Student: The site on this target, a HEAT repeat domain-containing protein from Bacillota, mixes greasy helical surfaces with charged side chains. How does a minibinder cover the one while accommodating the other?

The target sequence is MYDKDLIRDLLIDSTHSIQEANTFFQERLNDKALLDILVEFALDDYSSDASMTASYWISNFTENLLLTIEDKLLIIQEYELDNISVHAWIALGKIKSKKGLIYLIEKRISPNLSWEAEALKHHLKESLNE

The starting binder is SFDEEIRGLRAGRRKYRSRLRQARAALRFLENLENDEDTDEETLELVRIAKKVVEEDIDLFIEIIELFEAVIEKVKRKKRREERDND

Computed backbone of the complex, before any changes:
């Protein structure tokens, strides 16, 4: 249906606030085929601009369509580019995702990030005291 | 080199600024569930648990960012001192 190269160009134009690109997406926020292509771009790390703008437009889709990609939103929110994760949480909020709530309990309570962050904090304090 | 050290510290700071924004987005998600009139009591208890964890992460990430800022400034002062000594 959609040409992915055309959609990539539109995402890049949207990053630069080109009105025609923004209108293209604004008029199609109920189109499942477009949503699926945007999810592919949100997970793609070849162009951070396309990925960030894709995640923004995903978050504006209708709730019934966002429900169809709930598991993908949980993958997208893990992406370390901060705007991508922020938009994924907005989308999870719109669908009142209980999977998102459970993820936060299980993943944030699980040990790895907290121990790494505490070790880093200790290292930085040592650097200050040299 | 000092410049390489500063670039590495800034990259670390940027990583934790990103993690802080992610944690704040997760906190806002939790607050919206908490304030939603349709949220049942079982879910509210889970929200309270998750909020405590996310808020602790936020405090930790803020502290780490502040430490990065302090170490960056210390390295910049060392660089300025060595530049004077080499002139």
């Amino acid at each position: 249906m959609y040409d992915k190269d055309l959609i990539r160009d539109l995402l890049i134009d949207s990053t630069h606030s080109i009105q025609e690109a923004n209108t293209f997406f604004q008029e199609r926020l109920n189109d499942k085929a477009l949503l699926d292509i945007l999810v592919e771009f949100a997970l793609d790390d070849y162009s951070s601009d396309a990925s960030m703008t894709a995640s923004y437009w995903i978050s504006n889709f209708t709730e019934n369509l966002l429900l169809t990609i709930e598991d993908k939103l949980l993958i997208i929110q893990e992406y370390e580019l901060d705007n991508i994760s922020v938009h994924a949480w907005i989308a999870l909020g719109k669908i009142k995702s209980k999977k998102g709530l459970i993820y936060l309990i299980e993943k944030r309570i699980s040990p790895n990030l907290s121990w790494e962050a505490e070790a880093l904090k200790h290292h930085l304090k040592e650097s200050l005291n040299e | 080199s000092f410049d390489e050290e500063i670039r590495g510290l800034r990259a670390g700071r940027r990583k934790y600024r990103s993690r802080l924004r992610q944690a704040r987005a997760a906190l806002r998600f939790l607050e919206n569930l908490e304030n939603d009139e349709d949220t049942d009591e079982e879910t509210l208890e889970l929200v309270r648990i998750a909020k405590k964890v996310v808020e602790e992460d936020i405090d930790l990430f803020i502290e780490i960012i502040e430490l990065f800022e302090a170490v960056i400034e210390k390295v910049k002062r060392k660089k300025r001192r060595e530049e004077r000594d080499n002139d």

Tutor: Each trial tests substitutions on the working design, the best binder so far. All structures and binding changes here are computed predictions, not measurements. The binder residues we discuss are numbered 74 or lower, and higher numbers belong to the target.

Student: The first trial is Phe68Ser. The binder's Phe68 rests against the target's Leu120 and Leu124. Is the variant predicted to bind more tightly?

Tutor: Yes, it is, and it becomes the working design. Serine only grazes Leu124, but Ile64 now reaches Leu120 and Tyr16 reaches Ala117. Removing the ring may let these neighbours settle closer.

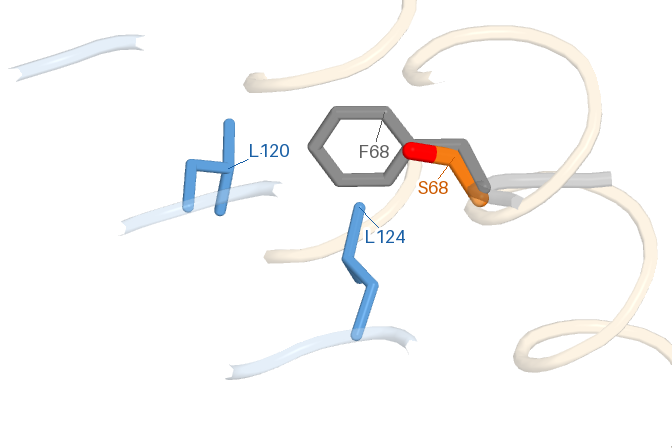
Phe68Ser beside Leu120 and Leu124, with the old side chain gray, the new one orange and target residues blue. Only one of the repeated predictions is pictured each time, with dashes for its possible hydrogen bonds; the text counts only contacts that most of the models share.

Student: Would Arg19Lys, Asp36Glu and Lys74Tyr disrupt binding? Arg19 forms salt bridges with the target's Glu80 and Glu116, Asp36 pairs with Lys96, and Lys74 hydrogen-bonds to the backbone of Ser127, Leu128 and Glu130.

Tutor: Yes, predicted binding falls sharply. Lys19 has no stable partner, Glu36 touches Lys96 without the salt bridge, and Tyr74 bonds only to Glu130. Keeping a charge apparently doesn't guarantee keeping its pairing, though the blame can't be divided.

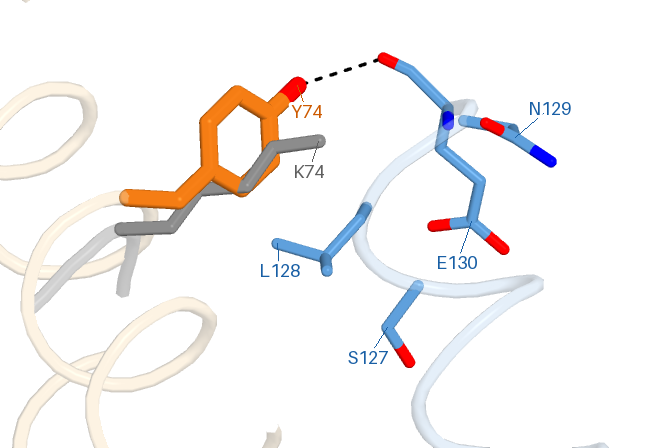
Lys74Tyr near target Ser127, Leu128 and Glu130.

Student: Asp57 pairs with the target's Arg108, and Ala70 touches Leu128. Where does Asp57Ile with Ala70Met belong: stronger, weaker or no change?

Tutor: Weaker, by prediction. Met70 still meets Leu128, while Ile57 merely brushes Ile109 and Ser114. Perhaps a salt bridge is surrendered for too little packing.

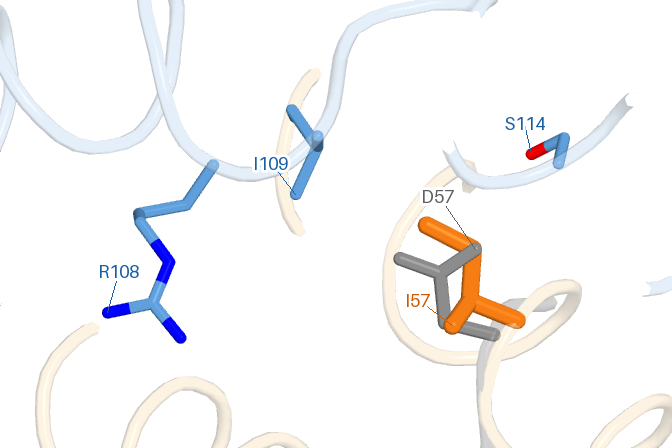
Asp57Ile near target Arg108, Ile109 and Ser114.

Student: Next come Arg21Gln, Phe29Met and Asp57His. Arg21 skims the target's Asp82, Asn83 and Val86, Asp57 has its salt bridge, and Phe29 nestles among Trp89, Leu92, Gly93, Ser97, Gly100, Leu101 and Leu104. Stronger or weaker?

Tutor: Much weaker in the model. Gln21 grazes Val86, His57 trades Arg108 for a hydrogen bond to Ser114, and Met29 keeps most of the pocket contacts. A flexible chain may fill that pocket less well than a flat ring, but it isn't tested alone.

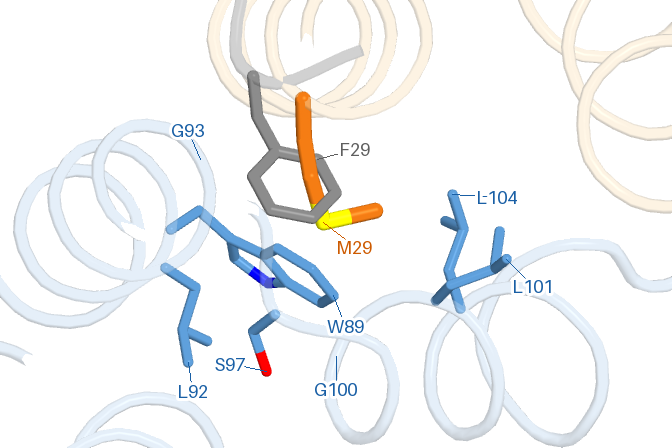
Phe29Met among target Trp89, Leu92, Gly93, Leu101 and Leu104.

Student: Do Ala25Leu, Phe29Tyr and Asp57Gln tighten binding? Ala25 lies against the target's Val86 and Trp89, with Phe29 in its pocket and Asp57 on Arg108.

Tutor: No, the predicted binding is far weaker. Leu25 loses Trp89, and Gln57 bonds to Ser114 instead of Arg108. Tyr29 hydrogen-bonds to the backbone of Ser97 and Leu101 but leaves Leu104, so its hydroxyl may shift the ring unfavorably.

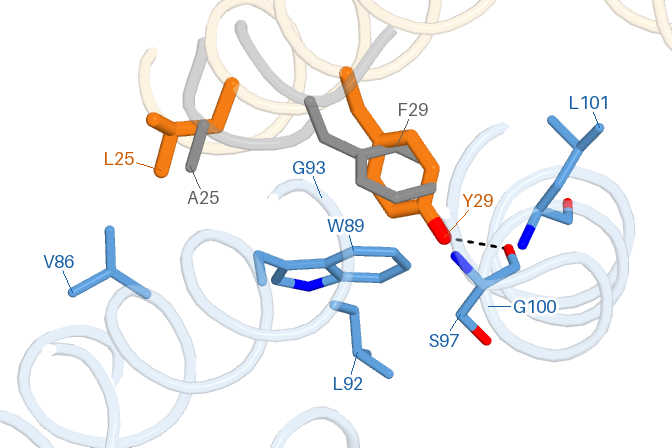
Phe29Tyr and Ala25Leu near target Val86, Trp89, Ser97 and Leu101.

Student: Would Arg21Gln with Ile64Ala disturb binding? Arg21 is only lightly engaged, and Ile64 covers the target's Ala117, Leu120 and Lys121.

Tutor: Yes, binding is expected to suffer. Gln21 gains a hydrogen bond to Asn83 and meets Asp82 and Val86, but Ala64 hardly reaches even Leu124. The lost hydrophobic cover seems the likelier cause.

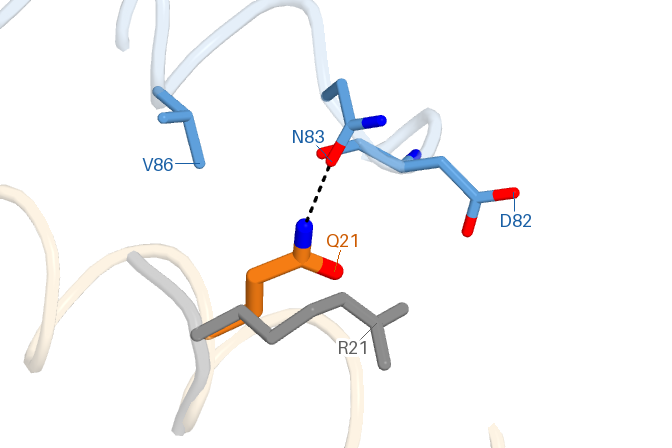
Arg21Gln near target Asp82, Asn83 and Val86.

Student: Ala26 touches the target's Trp89 and Leu104, and Val53 touches Arg108. How would you class Ala26Trp with Val53Ile: stronger, weaker or unchanged?

Tutor: As a stronger predicted binder, and both carry forward. Trp26 keeps the old partners and adds Arg108, while Ile53 and Val54 meet Ile109. The broader nonpolar cover probably outweighs the polar links lost at Tyr79 and Glu80.

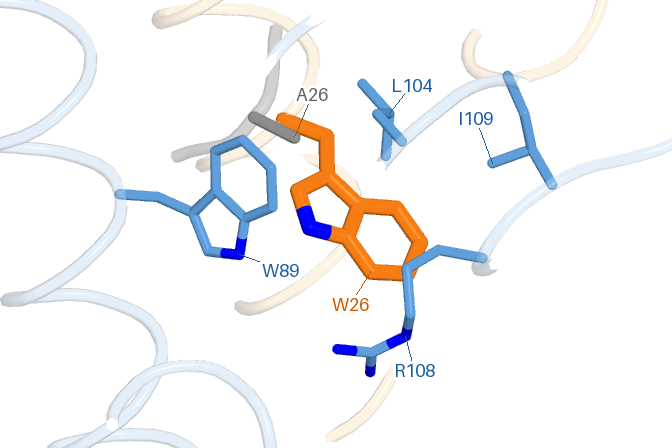
Ala26Trp near target Trp89, Leu104, Arg108 and Ile109.

Student: Now take Ala25Leu, Phe29Tyr and Ile64Phe. Ala25 touches the target's Val86, Phe29 fills its pocket, and Ile64 covers Ala117, Leu120 and Lys121. Which word fits, stronger or weaker?

Tutor: Weaker, by a wide computed margin. Leu25 adds Trp89, Tyr29 again bonds to backbone, and Phe64 shifts to Leu120 and Leu124. Tyr29 keeps Leu104 this time, so losing that contact can't explain both results. Crowding is possible, but the contacts don't settle it.

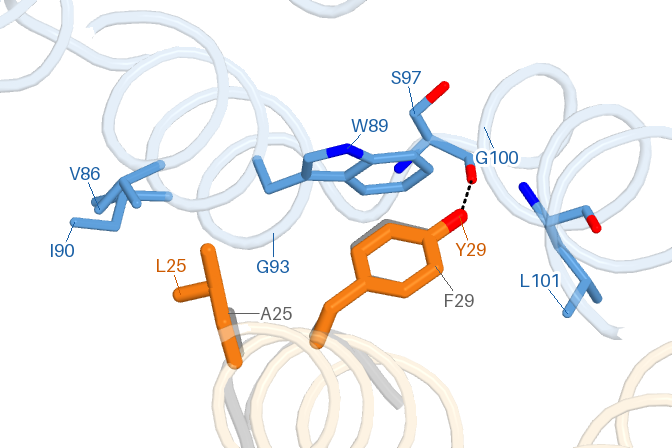
Phe29Tyr and Ala25Leu near target Val86, Trp89, Gly93 and Leu101.

Student: Trp26 spans the target's Trp89, Leu104 and Arg108, while Ser68 grazes Leu124. Does Trp26Leu with Ser68Phe bind more tightly?

Tutor: No, modelled binding is much weaker. Leu26 misses Arg108, and Phe68 returns to Leu120 and Leu124 while Val54 loses Ile109 and Ile64 loses Leu120. That fits the idea that the ring at 68 obstructs a neighbour, although shrinking Trp26 may also cost.

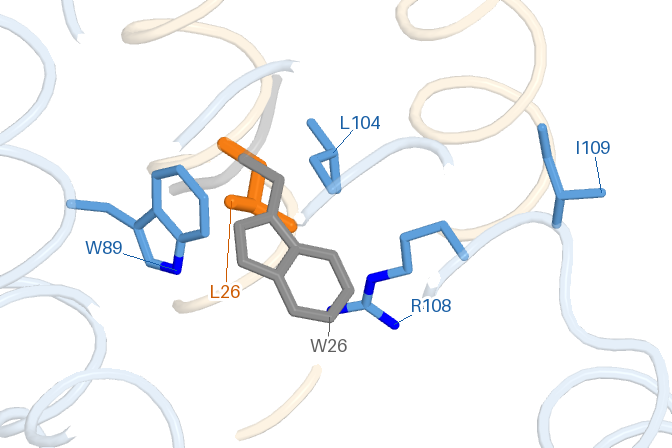
Trp26Leu near target Trp89, Leu104 and Arg108.

Student: Would Leu30Ile with Glu63Met disrupt binding? Leu30 rests on the target's Leu104, and Glu63 pairs with Lys121 and Lys125.

Tutor: Yes, the prediction worsens. Ile30 retains Leu104, and Met63 touches Lys121 without either salt bridge. The cause could be the lost charge, a greasy group beside lysines, or isoleucine's branching in the helix.

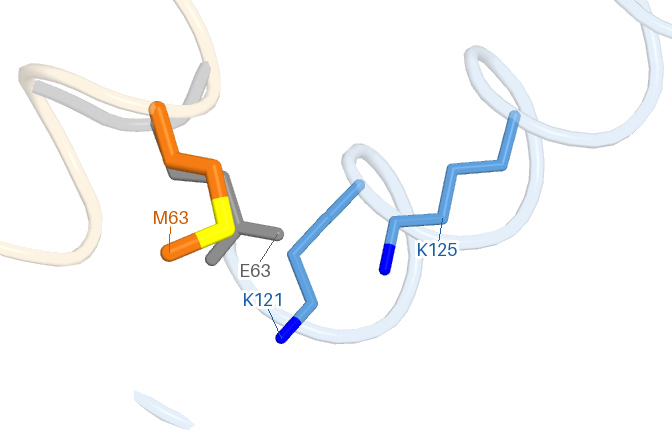
Glu63Met near target Lys121 and Lys125.

Student: Ala25 sits on the target's Val86, Ile53 on Ile109, and Glu63 by those lysines. Sort Ala25Glu, Ile53Asn and Glu63Thr together: stronger, weaker or no change?

Tutor: A weaker binder, as computed. Glu25 meets Val86 and Ile90, Asn53 stays on Ile109, and Thr63 touches Lys121 without salt bridges. Polar groups against greasy residues plausibly lose water without gaining a partner.

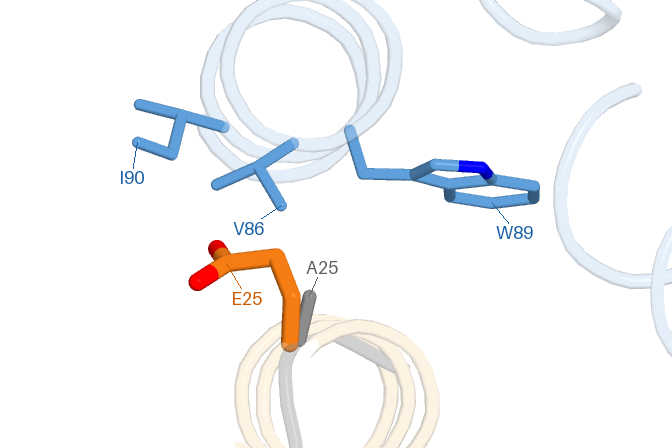
Ala25Glu near target Val86, Trp89 and Ile90.

Student: What about Ser18Ile, Ala25Lys and Phe29Ser? Ser18 has no lasting contact now, Ala25 touches the target's Val86, and Phe29 occupies the pocket by Trp89. Stronger or weaker?

Tutor: Far weaker, the model says. Ile18 just brushes Asp82, and neither Lys25 nor Ser29 holds on to the target. Emptying the hydrophobic pocket is probably the main cost.

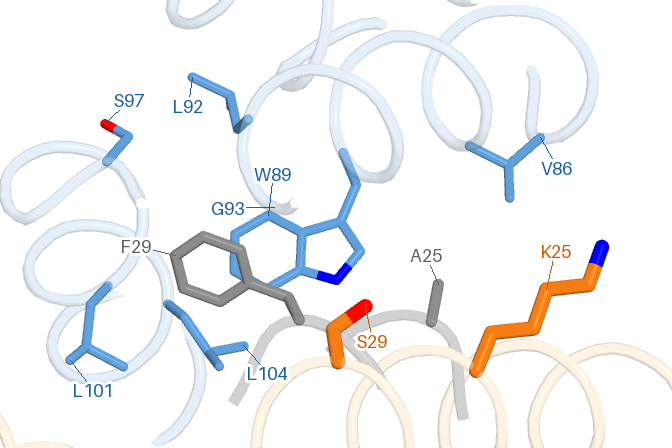
Phe29Ser and Ala25Lys near target Val86, Trp89, Leu101 and Leu104.

Student: Does Ala25Tyr alone, replacing the small side chain on the target's Val86, give tighter binding?

Tutor: No, predicted binding is essentially unchanged, so Ala25 stays. Tyrosine adds Ile90 to no clear benefit. There seems to be room here, which makes bulk alone at 25 an unlikely explanation for earlier losses.

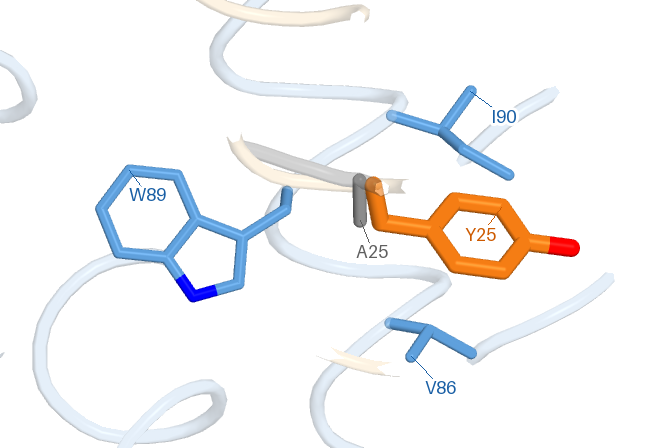
Ala25Tyr near target Val86, Trp89 and Ile90.

Student: Leu46 touches the target's Ile105, and Glu63 pairs with Lys121 and Lys125. Would Leu46Asn with Glu63Gln disrupt binding?

Tutor: No, it looks undisturbed in the prediction, and the working design stands. Asn46 keeps Ile105, and Gln63 touches Lys121 without salt bridges. Those bridges thus appear dispensable, and probably don't by themselves explain the losses with Met63 or Thr63.

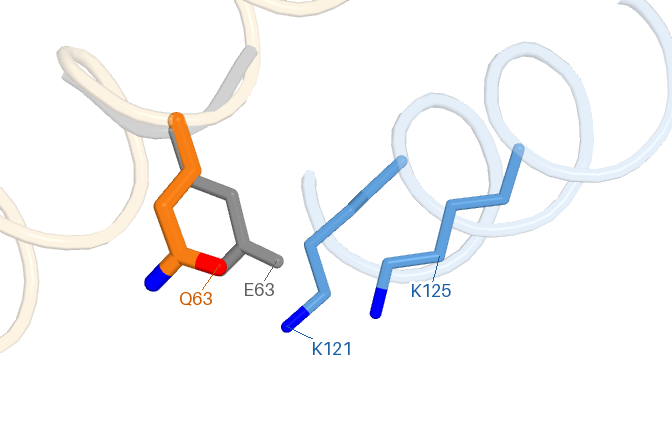
Glu63Gln near target Lys121 and Lys125.

Student: Lys15 pairs with the target's Glu116, Ala25 touches Val86, and Leu46 touches Ile105. Which bin takes Lys15His, Ala25Glu and Leu46Ile: stronger, weaker or unchanged?

Tutor: Predicted to be far weaker. The binder can't be placed reliably, so there are no new contacts to interpret. Losing the charge at 15 or putting one beside Val86 might matter, but that is conjecture.

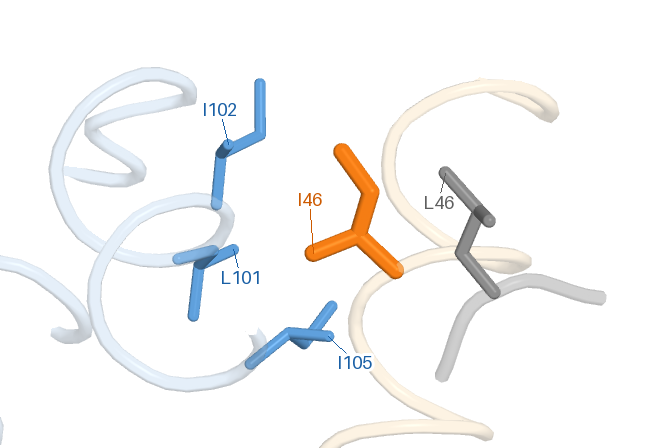
Leu46Ile near target Leu101, Ile102 and Ile105.

Student: Consider Phe2Tyr, Asp57Leu and Ile64Val. Phe2 makes no stable target contact, Asp57 now only grazes the target's Ser114, and Ile64 covers Ala117, Leu120 and Lys121. Stronger or weaker?

Tutor: Stronger by prediction, and all three join the working design. Tyr2 stays off the target, and Val64 keeps the same partners. Leu57 lies against Ile109, Leu113 and Ser114, and Trp26 now reaches Leu113 too. Leucine likely completes a hydrophobic patch. Unlike in the Asp57Ile trial, there is no Arg108 salt bridge left to forfeit.

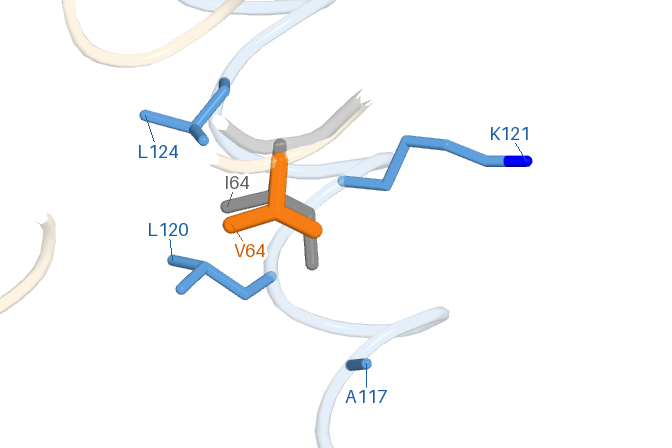
Ile64Val near target Ala117, Leu120 and Lys121.

Student: Tyr16 touches the target's Ala117 and Leu120, Ile53 rests on Ile109, and Ser68 skims Leu124. Do Tyr16Ile, Ile53Thr and Ser68His tighten binding?

Tutor: No, it is computed to weaken. Ile16 loses Ala117, Thr53 keeps Ile109, and Lys15 loses its salt bridge to Glu116. His68 lies on Leu120 and Leu124 as phenylalanine does, so a ring may again be unwelcome, though it isn't isolated.

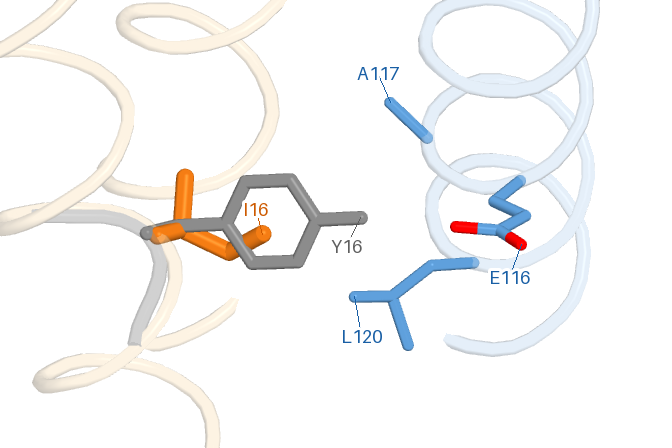
Tyr16Ile near target Glu116, Ala117 and Leu120.

Student: Would Trp26Ala with Ala70Gln disrupt binding? Trp26 reaches the target's Trp89, Leu104, Arg108, Ile109 and Leu113, and Ala70 touches Leu128.

Tutor: Yes, severely, according to the prediction. Gln70 still meets Leu128, but Ala26 retains only Leu104, and Leu57 loses Leu113. The tryptophan probably both covers the target and supports neighbouring packing.

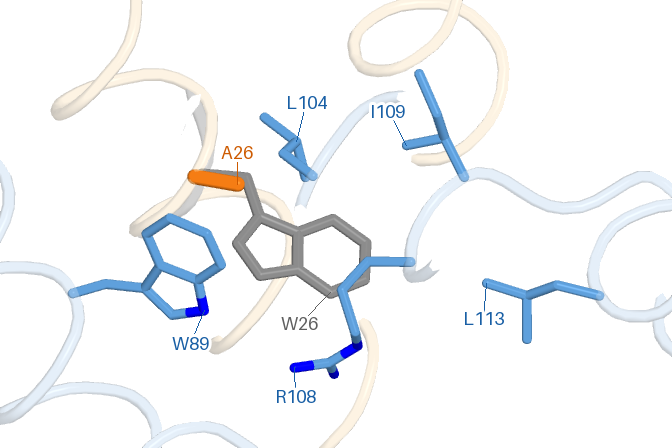
Trp26Ala near target Trp89, Leu104, Arg108, Ile109 and Leu113.

Student: Which design comes out best overall?

Tutor: The one carrying Phe2Tyr, Ala26Trp, Val53Ile, Asp57Leu, Ile64Val and Phe68Ser. It is predicted to bind far better than the start, with a confidently modelled interface.

Its sequence is SYDEEIRGLRAGRRKYRSRLRQARAWLRFLENLENDEDTDEETLELVRIAKKIVEELIDLFIEVIELSEAVIEKVKRKKRREERDND

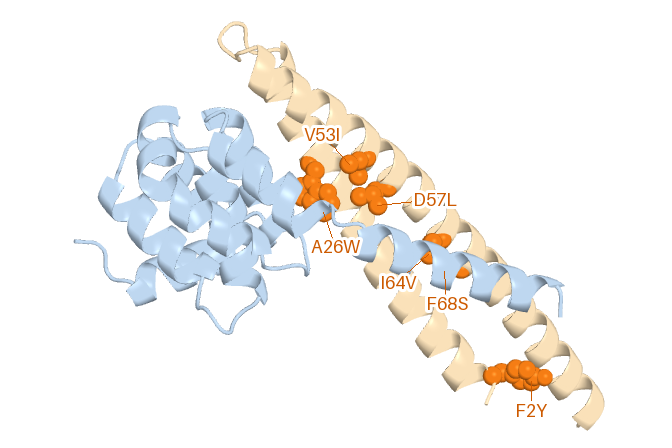
The final complex, with the target pale blue, the binder pale orange and side chains that differ from the start as orange spheres.

Student: So what does this target want from a binder?

Tutor: The predictions favor a well-fitted hydrophobic core, although most substitutions come in groups, so individual roles are inferred. On the binder's first helix, that means phenylalanine at 29 in the pocket by the target's Trp89 and Leu101, and tryptophan at 26 reaching from Trp89 to Leu113. On the second, it means aliphatic residues at 53 and 57 against Ile109, valine or isoleucine at 64 over Ala117 and Leu120, and a small residue such as serine at 68.

Around that core, the favored design keeps Lys15 and Arg19 paired with the target's Glu116, and Lys74 bonded to the backbone near its end. Position 25 tolerates tyrosine, and 46 and 63 together accept neutral amides. The predictions argue against replacing Phe29, shrinking Trp26, putting a charge at 25, using alanine or phenylalanine at 64, and placing a ring at 68.